# Side-chain changes in a minibinder against a DUF3791 protein

The target was a bacterial DUF3791 domain-containing protein, and the sequence used may represent just one domain of it. Its binding site lay across helices and combined hydrophobic side chains with polar and charged ones.

Target sequence: MKQPSHHQIATYLIDYALSELVKYVMEDTGCSIEEAMEHVYNSPLMSALQDEEGELYVQSPAYLYELMNDYLRK

Starting minibinder, 82 residues: PSVSDAVELAEEAAERLLEKAEDEEERRVIEEIVEELKEEVEEVAEEAKGEGDEDAIQAILLLIILAGVKVMRHLFEHRASQ

Predicted structure:
């Protein structure tokens, strides 16, 4: 593949964002990789990230993590 | 932690990911992701400069997280479509 499609780019960035969120959860709480993945999977951010039209995957991981925590407070 | 410890963690993670499947479609996709994880981890471990190779250890941990994320994304999409 010489040039990736928009969907392929979005998928890569979503996976990157999710990976960074998992790392943030582990760093903040000291939990296992599995526990951090469960936390991210169950957050409202999961559906928001997968909506490619919303383009949240272009935001910094730190911003996304703060947004995830704001959802949980509400 | 050692390279061997990281490899063991990857093997445990693979087993736990397979346990998450609730139907044949999920299991098929997870098996593919886990097979790729095992191959990538084996390559990193074979190229490691010793059990204390910190770069190899970090690469394996990253591979585990990426495999888990791919599984999470597939499960979320699949279950939302049900």
């Amino acid at each position: 593949m010489k040039q990736p499609s928009h969907h392929q780019i979005a998928t890569y960035l979503i996976d990157y964002a999710l990976s960074e969120l998992v790392k943030y959860v582990m760093e903040d709480t000291g939990c296992s990789i599995e526990e951090a993945m469960e936390h991210v999977y169950n957050s409202p951010l999961m559906s928001a990230l997968q909506d490619e039209e919303g383009e949240l995957y272009v935001q910094s991981p730190a911003y996304l993590y703060e947004l995830m925590n704001d959802y949980l407070r509400k | 932690p050692s390279v061997s410890d990281a490899v063991e963690l990857a093997e445990e993670a693979a087993e736990r990911l397979l346990e998450k499947a609730e139907d044949e479609e999920e299991r098929r996709v997870i098996e593919e992701i886990v097979e790729e994880l095992k191959e990538e981890v084996e390559e990193v471990a074979e190229e490691a400069k010793g059990e204390g190779d910190e770069d190899a250890i970090q690469a394996i941990l990253l591979l585990i997280i990426l495999a888990g994320v791919k599984v999470m994304r597939h499960l979320f999409e699949h279950r939302a479509s049900q």

All structures and binding outcomes here are computational estimates, and none was measured.

The starting binder met the target mainly through helix 3, using Ile64, Ile65, Val69, Met72, Arg73, Phe76 and Glu77. From helix 1, Arg16 and Lys20 formed salt bridges with target Glu34 and Glu38, respectively. Each step changed one binder residue in the incumbent, the best design up to that point, and was judged against it.

## Glu77→Leu

The Glu77→Leu variant was a keeper, predicted to bind the target better, and it became the incumbent. Both side chains packed against target Gln50 from helix 3. Leucine may have offered the same contact without the cost of partly burying a charge.

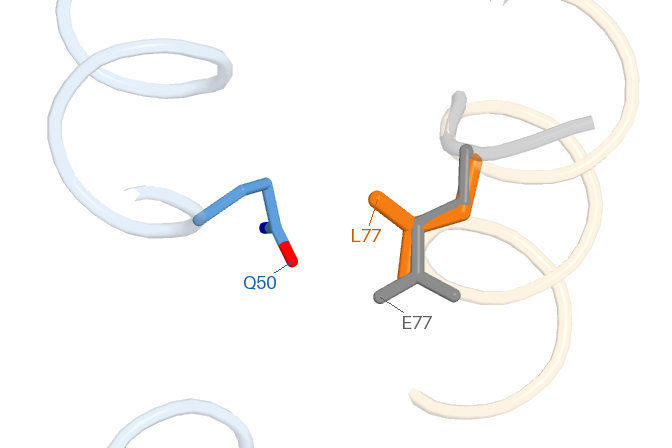
Glu77→Leu beside target Gln50, with the old side chain in gray, the new one in orange and the target in blue. The close-ups each come from a single predicted structure, whose polar contacts are dashed; the text counts only contacts that most of the models share.

## Leu66→Asp

According to the model, Leu66→Asp likely had little effect on binding, and the incumbent stayed. On helix 3, leucine had only grazed target Asp15 and Ser19, whereas aspartate formed a hydrogen bond with Ser19. Binder Arg73 also gained contact with target Gln50. The new bond may have done little more than replace bonds to water.

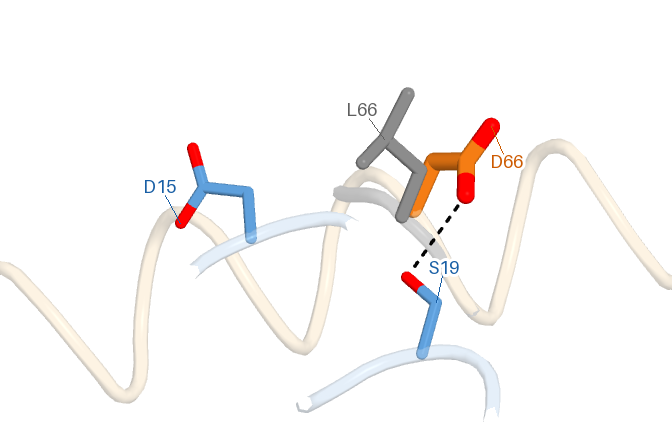
Leu66→Asp with target Asp15 and Ser19.

## Met72→Tyr

The complex bearing Met72→Tyr was predicted to be far looser than the incumbent's, and the change was dropped. Methionine had reached from helix 3 to target Met37, Val40, Tyr41 and Met46. Tyrosine kept Met37 and Tyr41 and hydrogen-bonded to target Glu38, but lost Val40 and Met46. Its rigid ring probably could not follow the flexible methionine into this hydrophobic patch.

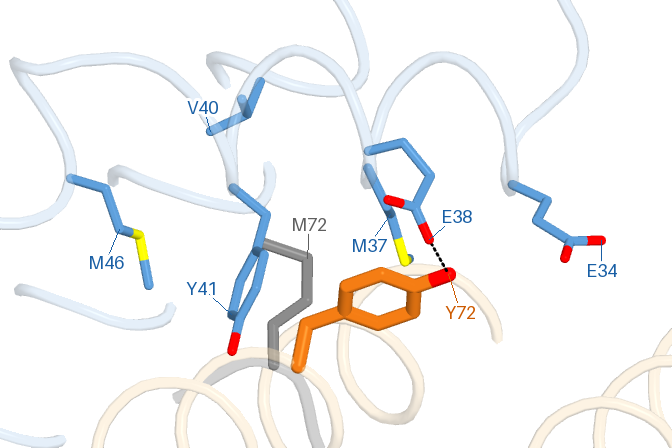
Met72→Tyr among target Met37, Glu38, Val40, Tyr41 and Met46.

## Leu75→His

Predicted affinity went down with Leu75→His, so leucine stayed. Either residue at this helix 3 position only brushed target Tyr41. Elsewhere, binder Met72 lost target Val40, while binder Arg73 gained target Gln50. The more polar histidine may have unsettled the neighboring packing.

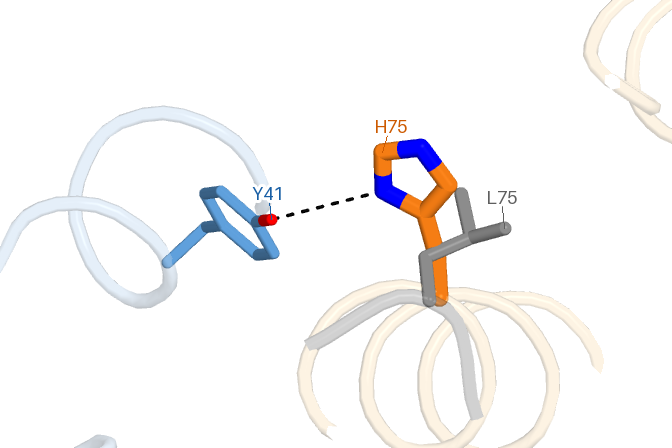
Leu75→His next to target Tyr41.

## Phe76→Arg

After Phe76→Arg, the binder showed a large loss in predicted affinity, and the change was discarded. The helix 3 phenylalanine had lain against target Tyr41, Met46, Ser47 and Gln50, of which arginine retained only Tyr41. Binder Val69 also lost target Ser19, and binder Met72 lost target Val40 and Met46. A charged, flexible chain was apparently a poor substitute for the ring's broad nonpolar face.

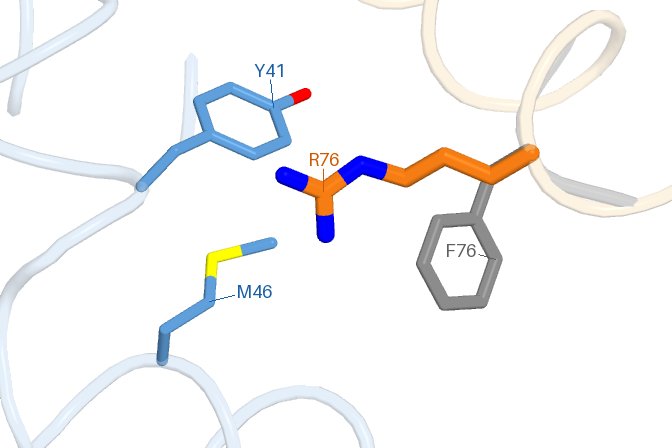
Phe76→Arg near target Tyr41 and Met46, with the old binder overlaid on the new pose.

## Leu77→Tyr

The Leu77→Tyr variant was one to drop, modelled as binding the target far worse. Leucine's packing against target Gln50 dwindled to a glancing contact, and binder Met72 came away from target Val40 and Met46. The larger ring may have been unable to settle where leucine sat.

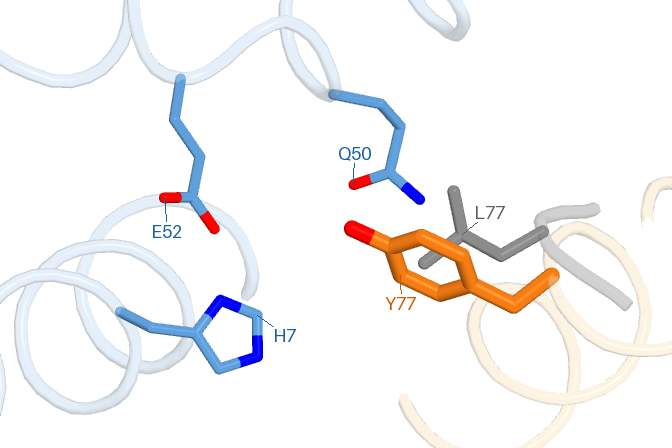
Leu77→Tyr with target His7, Gln50 and Glu52.

## Gly68→Arg

The model indicated that Gly68→Arg likely diminished binding greatly, so glycine remained. On helix 3, glycine had scarcely met target Met37. Arginine lay against target Ile33 and Met37 and formed a salt bridge with Glu34, and binder Arg73 gained target Gln50. However, binder Ile65 lost target Val22, and binder Met72 lost target Val40. The added bulk probably wedged the helices apart, outweighing the new contacts.

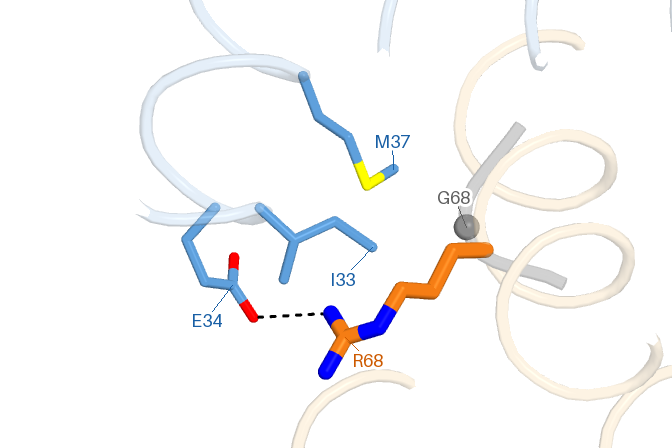
Gly68→Arg beside target Ile33, Glu34 and Met37.

## Val69→Met

With Val69→Met, the computed complex was much looser than the incumbent's, and valine was retained. Valine had rested on target Asp15, Leu18 and Ser19 from helix 3. Methionine gave up Asp15 and extended to target Val22 and Met37. Binder Lys20 picked up a salt bridge to target Glu38, but binder Met72 lost target Val40 and Met46. The longer chain may have crowded Met72, which also used target Met37.

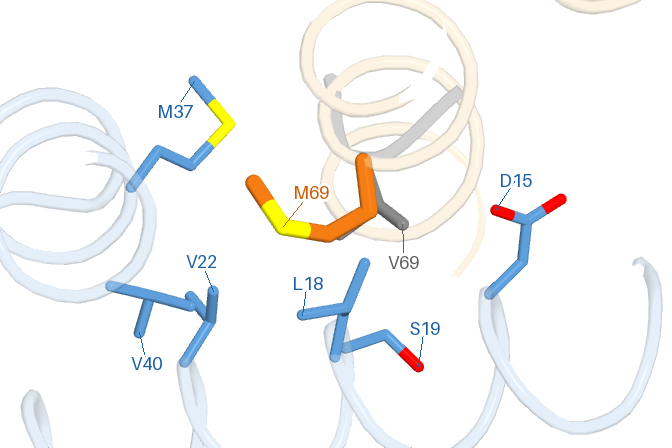
Val69→Met among target Asp15, Leu18, Ser19, Val22 and Met37.

## Arg73→Val

Predicted affinity stayed about the same with Arg73→Val, leaving the incumbent in place. The helix 3 arginine's packing and salt bridge with target Asp15 gave way to faint contacts with target Asp15, Leu18, Met46 and Gln50, suggesting that the bridge contributed little. Binder Met72 lost target Val40 and Met46 here too, so that loss alone could not explain the large declines in other steps.

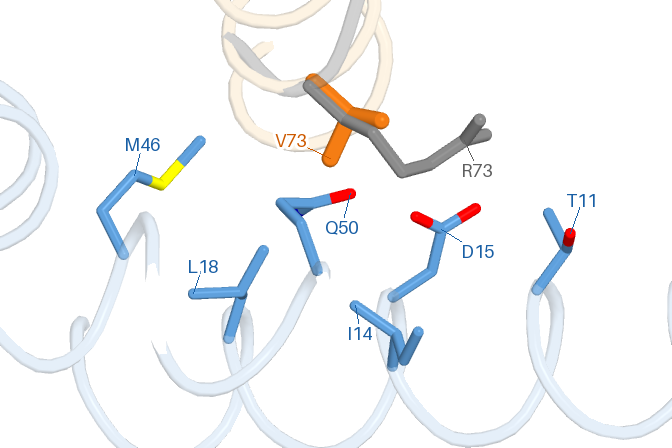
Arg73→Val with target Asp15, Leu18, Met46 and Gln50.

## Ile65→Val

After Ile65→Val, the binder was expected to lose affinity, and the change was set aside. Isoleucine on helix 3 had contacted target Ser19, Val22, Lys23 and Ile33. Valine, one carbon smaller, no longer reached Lys23 and probably left the space underfilled.

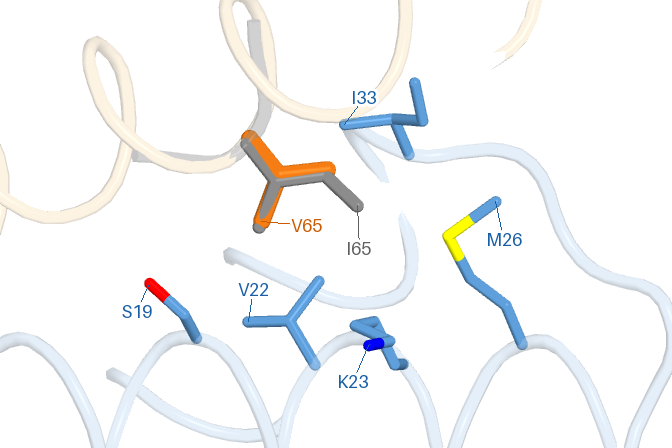
Ile65→Val among target Ser19, Val22, Lys23, Met26 and Ile33.

## Ile65→Leu

The Ile65→Leu variant was dropped, with a prediction of weaker binding. Leucine kept all of isoleucine's partners, but binder Met72 traded target Val40 for Leu18. Because the two side chains are the same size and branch differently, shape seemed to matter at position 65 as well as volume.

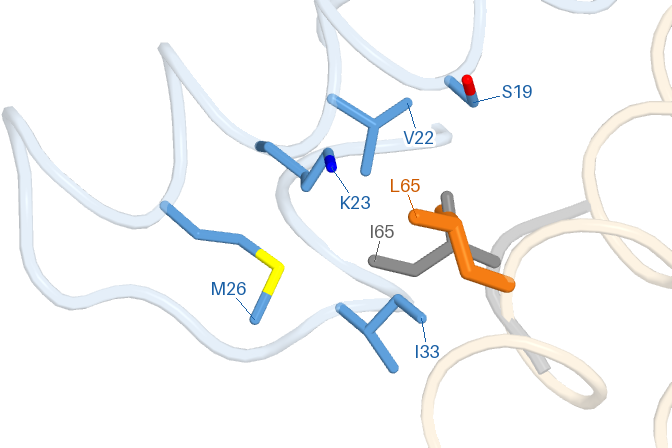
Ile65→Leu among target Ser19, Val22, Lys23, Met26 and Ile33.

## Lys70→Tyr

By the model's account, Lys70→Tyr likely weakened binding sharply, and it was not kept. Lysine on helix 3 had only skimmed target Asp15. Tyrosine packed against it, while binder Met72 lost target Val40 and Met46. Replacing a positive charge with a bulky ring beside a carboxylate may have been costly, though the contacts did not explain the size of the decline.

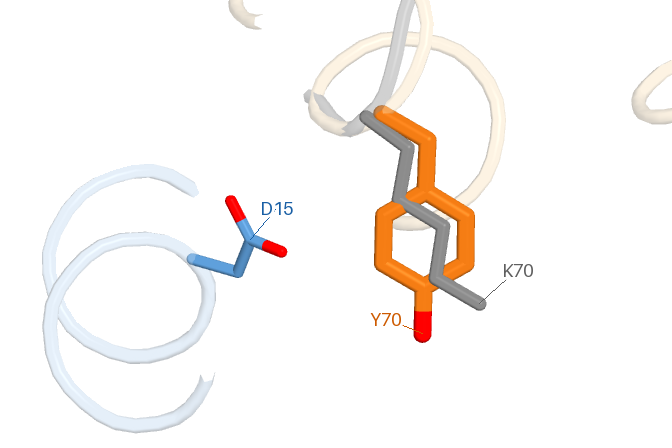
Lys70→Tyr next to target Asp15.

## Ala13→Val

The complex bearing Ala13→Val was predicted to be tighter, and this variant became the incumbent. Neither residue at this helix 1 position made a lasting contact with the target, but binder Arg73 gained packing against target Ile14 and Gln50. The benefit was presumably indirect, perhaps arising from better packing among the binder's own helices.

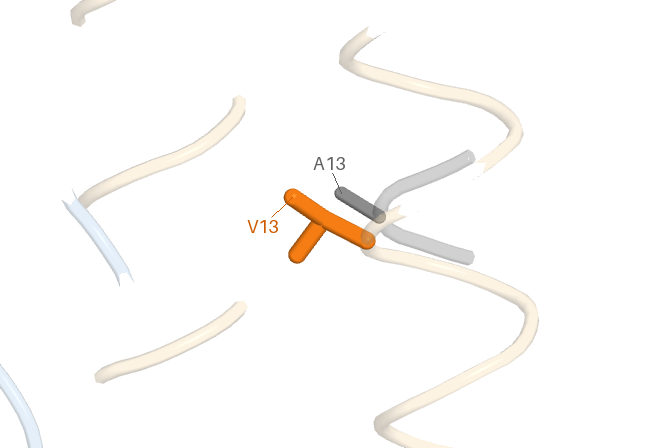
Ala13→Val, with no target residue near enough to be drawn.

## Met72→Thr

Predicted affinity fell steeply with Met72→Thr, and methionine stayed. The variant could not be placed reliably on the target, so its contacts were unknown. Short, polar threonine probably could not fill the space that methionine had occupied among target Met37, Val40, Tyr41 and Met46.

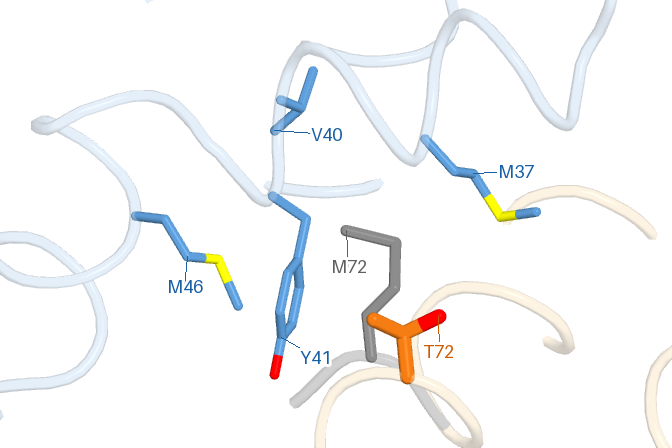
Met72→Thr with target Met37, Val40, Tyr41 and Met46.

## Arg16→Asp

After Arg16→Asp, the binder was roughly level in computed affinity with the incumbent, which was retained. The salt bridge from helix 1 to target Glu34 became a contact between like charges. Binder Val13 gained contact with that glutamate, while binder Arg73 lost target Thr11, Ile14 and a hydrogen bond to Gln50. Tolerance of a charge reversal suggested that this bridge mattered little, perhaps because water screened it.

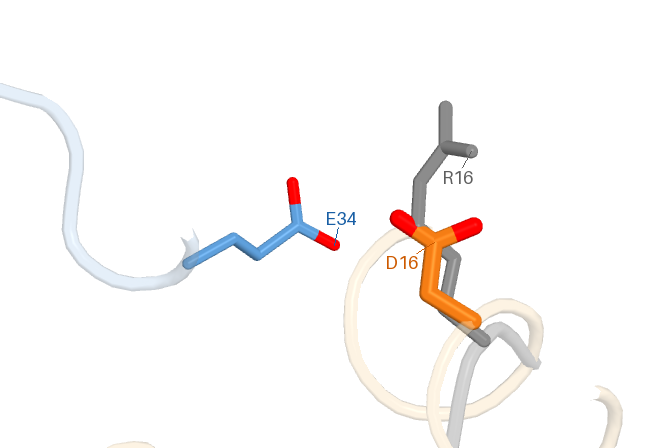
Arg16→Asp beside target Glu34.

## Leu75→Arg

The Leu75→Arg variant was predicted to bind worse and was dropped. Like leucine, arginine hardly reached target Tyr41, although binder Arg79 gained a hydrogen bond to it. Binder Leu62 lost target Lys23, and binder Met72 lost target Val40. Histidine had also cost that last contact, hinting that leucine at position 75 supported nearby packing.

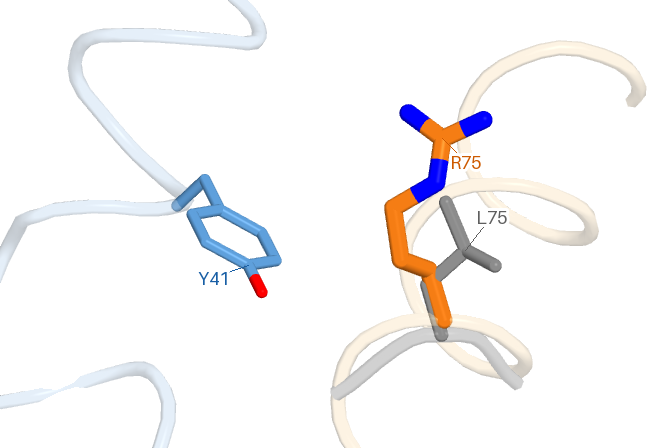
Leu75→Arg next to target Tyr41.

## Leu62→Asp

From what the model said, Leu62→Asp likely enhanced binding, and it was carried into the incumbent. Leucine on helix 3 had leaned against target Lys23, whereas aspartate formed a salt bridge with it. With no other contacts altered, the matching of opposite charges was the simplest explanation.

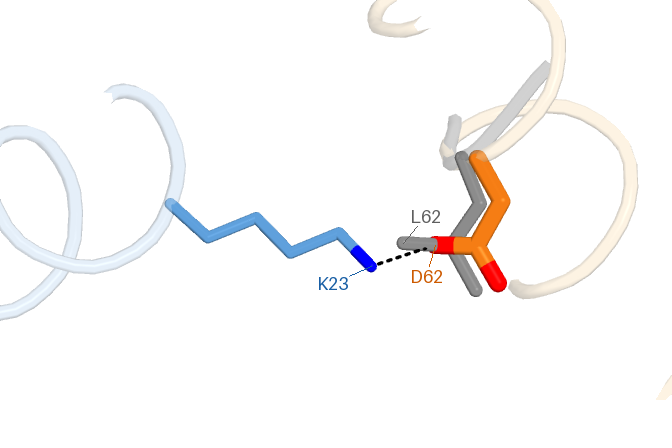
Leu62→Asp beside target Lys23.

## Gly68→Val

The modelled complex with Gly68→Val was far looser than the incumbent's, and the change was rejected. Where glycine had just brushed target Met37, valine pressed against both it and target Ile33. Binder Lys20 gained contacts with target Glu34 and Met37, including a salt bridge to the former, but binder Ile65 lost target Ile33. As with arginine, added bulk seemed to displace existing packing.

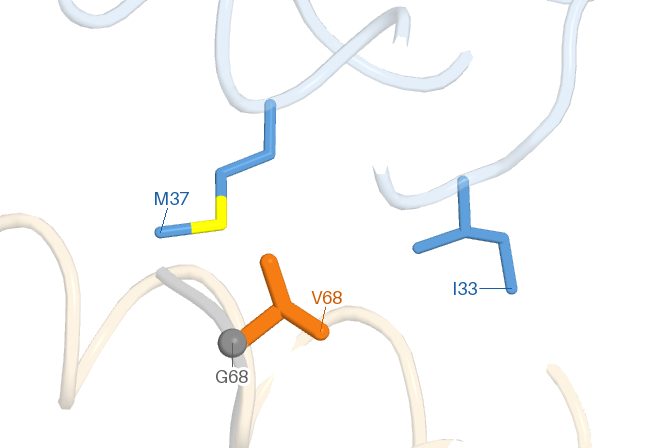
Gly68→Val with target Ile33 and Met37.

## Ala13→Val + Leu62→Asp + Glu77→Leu

The best design overall combined Ala13→Val + Leu62→Asp + Glu77→Leu. It was predicted to bind far better than the starting design, and its interface was modelled with confidence.

Final sequence: PSVSDAVELAEEVAERLLEKAEDEEERRVIEEIVEELKEEVEEVAEEAKGEGDEDAIQAILDLIILAGVKVMRHLFLHRASQ

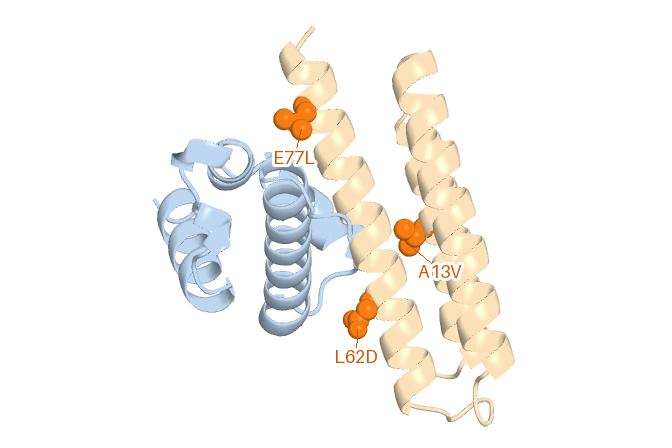
The whole final complex, with the target in pale blue, the binder in pale orange and the side chains that differ from the start as orange spheres.

## What the predictions favored for this target

The predictions favored a closely fitted hydrophobic face on binder helix 3. It called for isoleucine at 65 against target Val22, Lys23 and Ile33, and compact valine at 69 against target Asp15, Leu18 and Ser19. Flexible methionine at 72 suited the patch of target Met37, Val40, Tyr41 and Met46, with aromatic phenylalanine at 76 covering the adjoining surface. Position 68 fared best as glycine, apparently because there was little room for a side chain. Binder Ile64 also contacted target Ile33 but was never varied.

Around that face, the models preferred aspartate at 62 opposite target Lys23, leucine at 77 against target Gln50, leucine at 75 and lysine at 70. Valine at 13 helped without steady target contact. Charge pairs varied in value: the one at 62 came with a predicted gain, while those made by binder Arg16 and Arg73 could be given up with little effect.

The changes to avoid, by these predictions, were added bulk at 68 or 69, tyrosine at 70, 72 or 77, a shorter or differently branched chain at 65, and polar or charged replacements at 72, 75 or 76. Extra contacts generally did not make up for disturbing the fit of the central hydrophobic residues.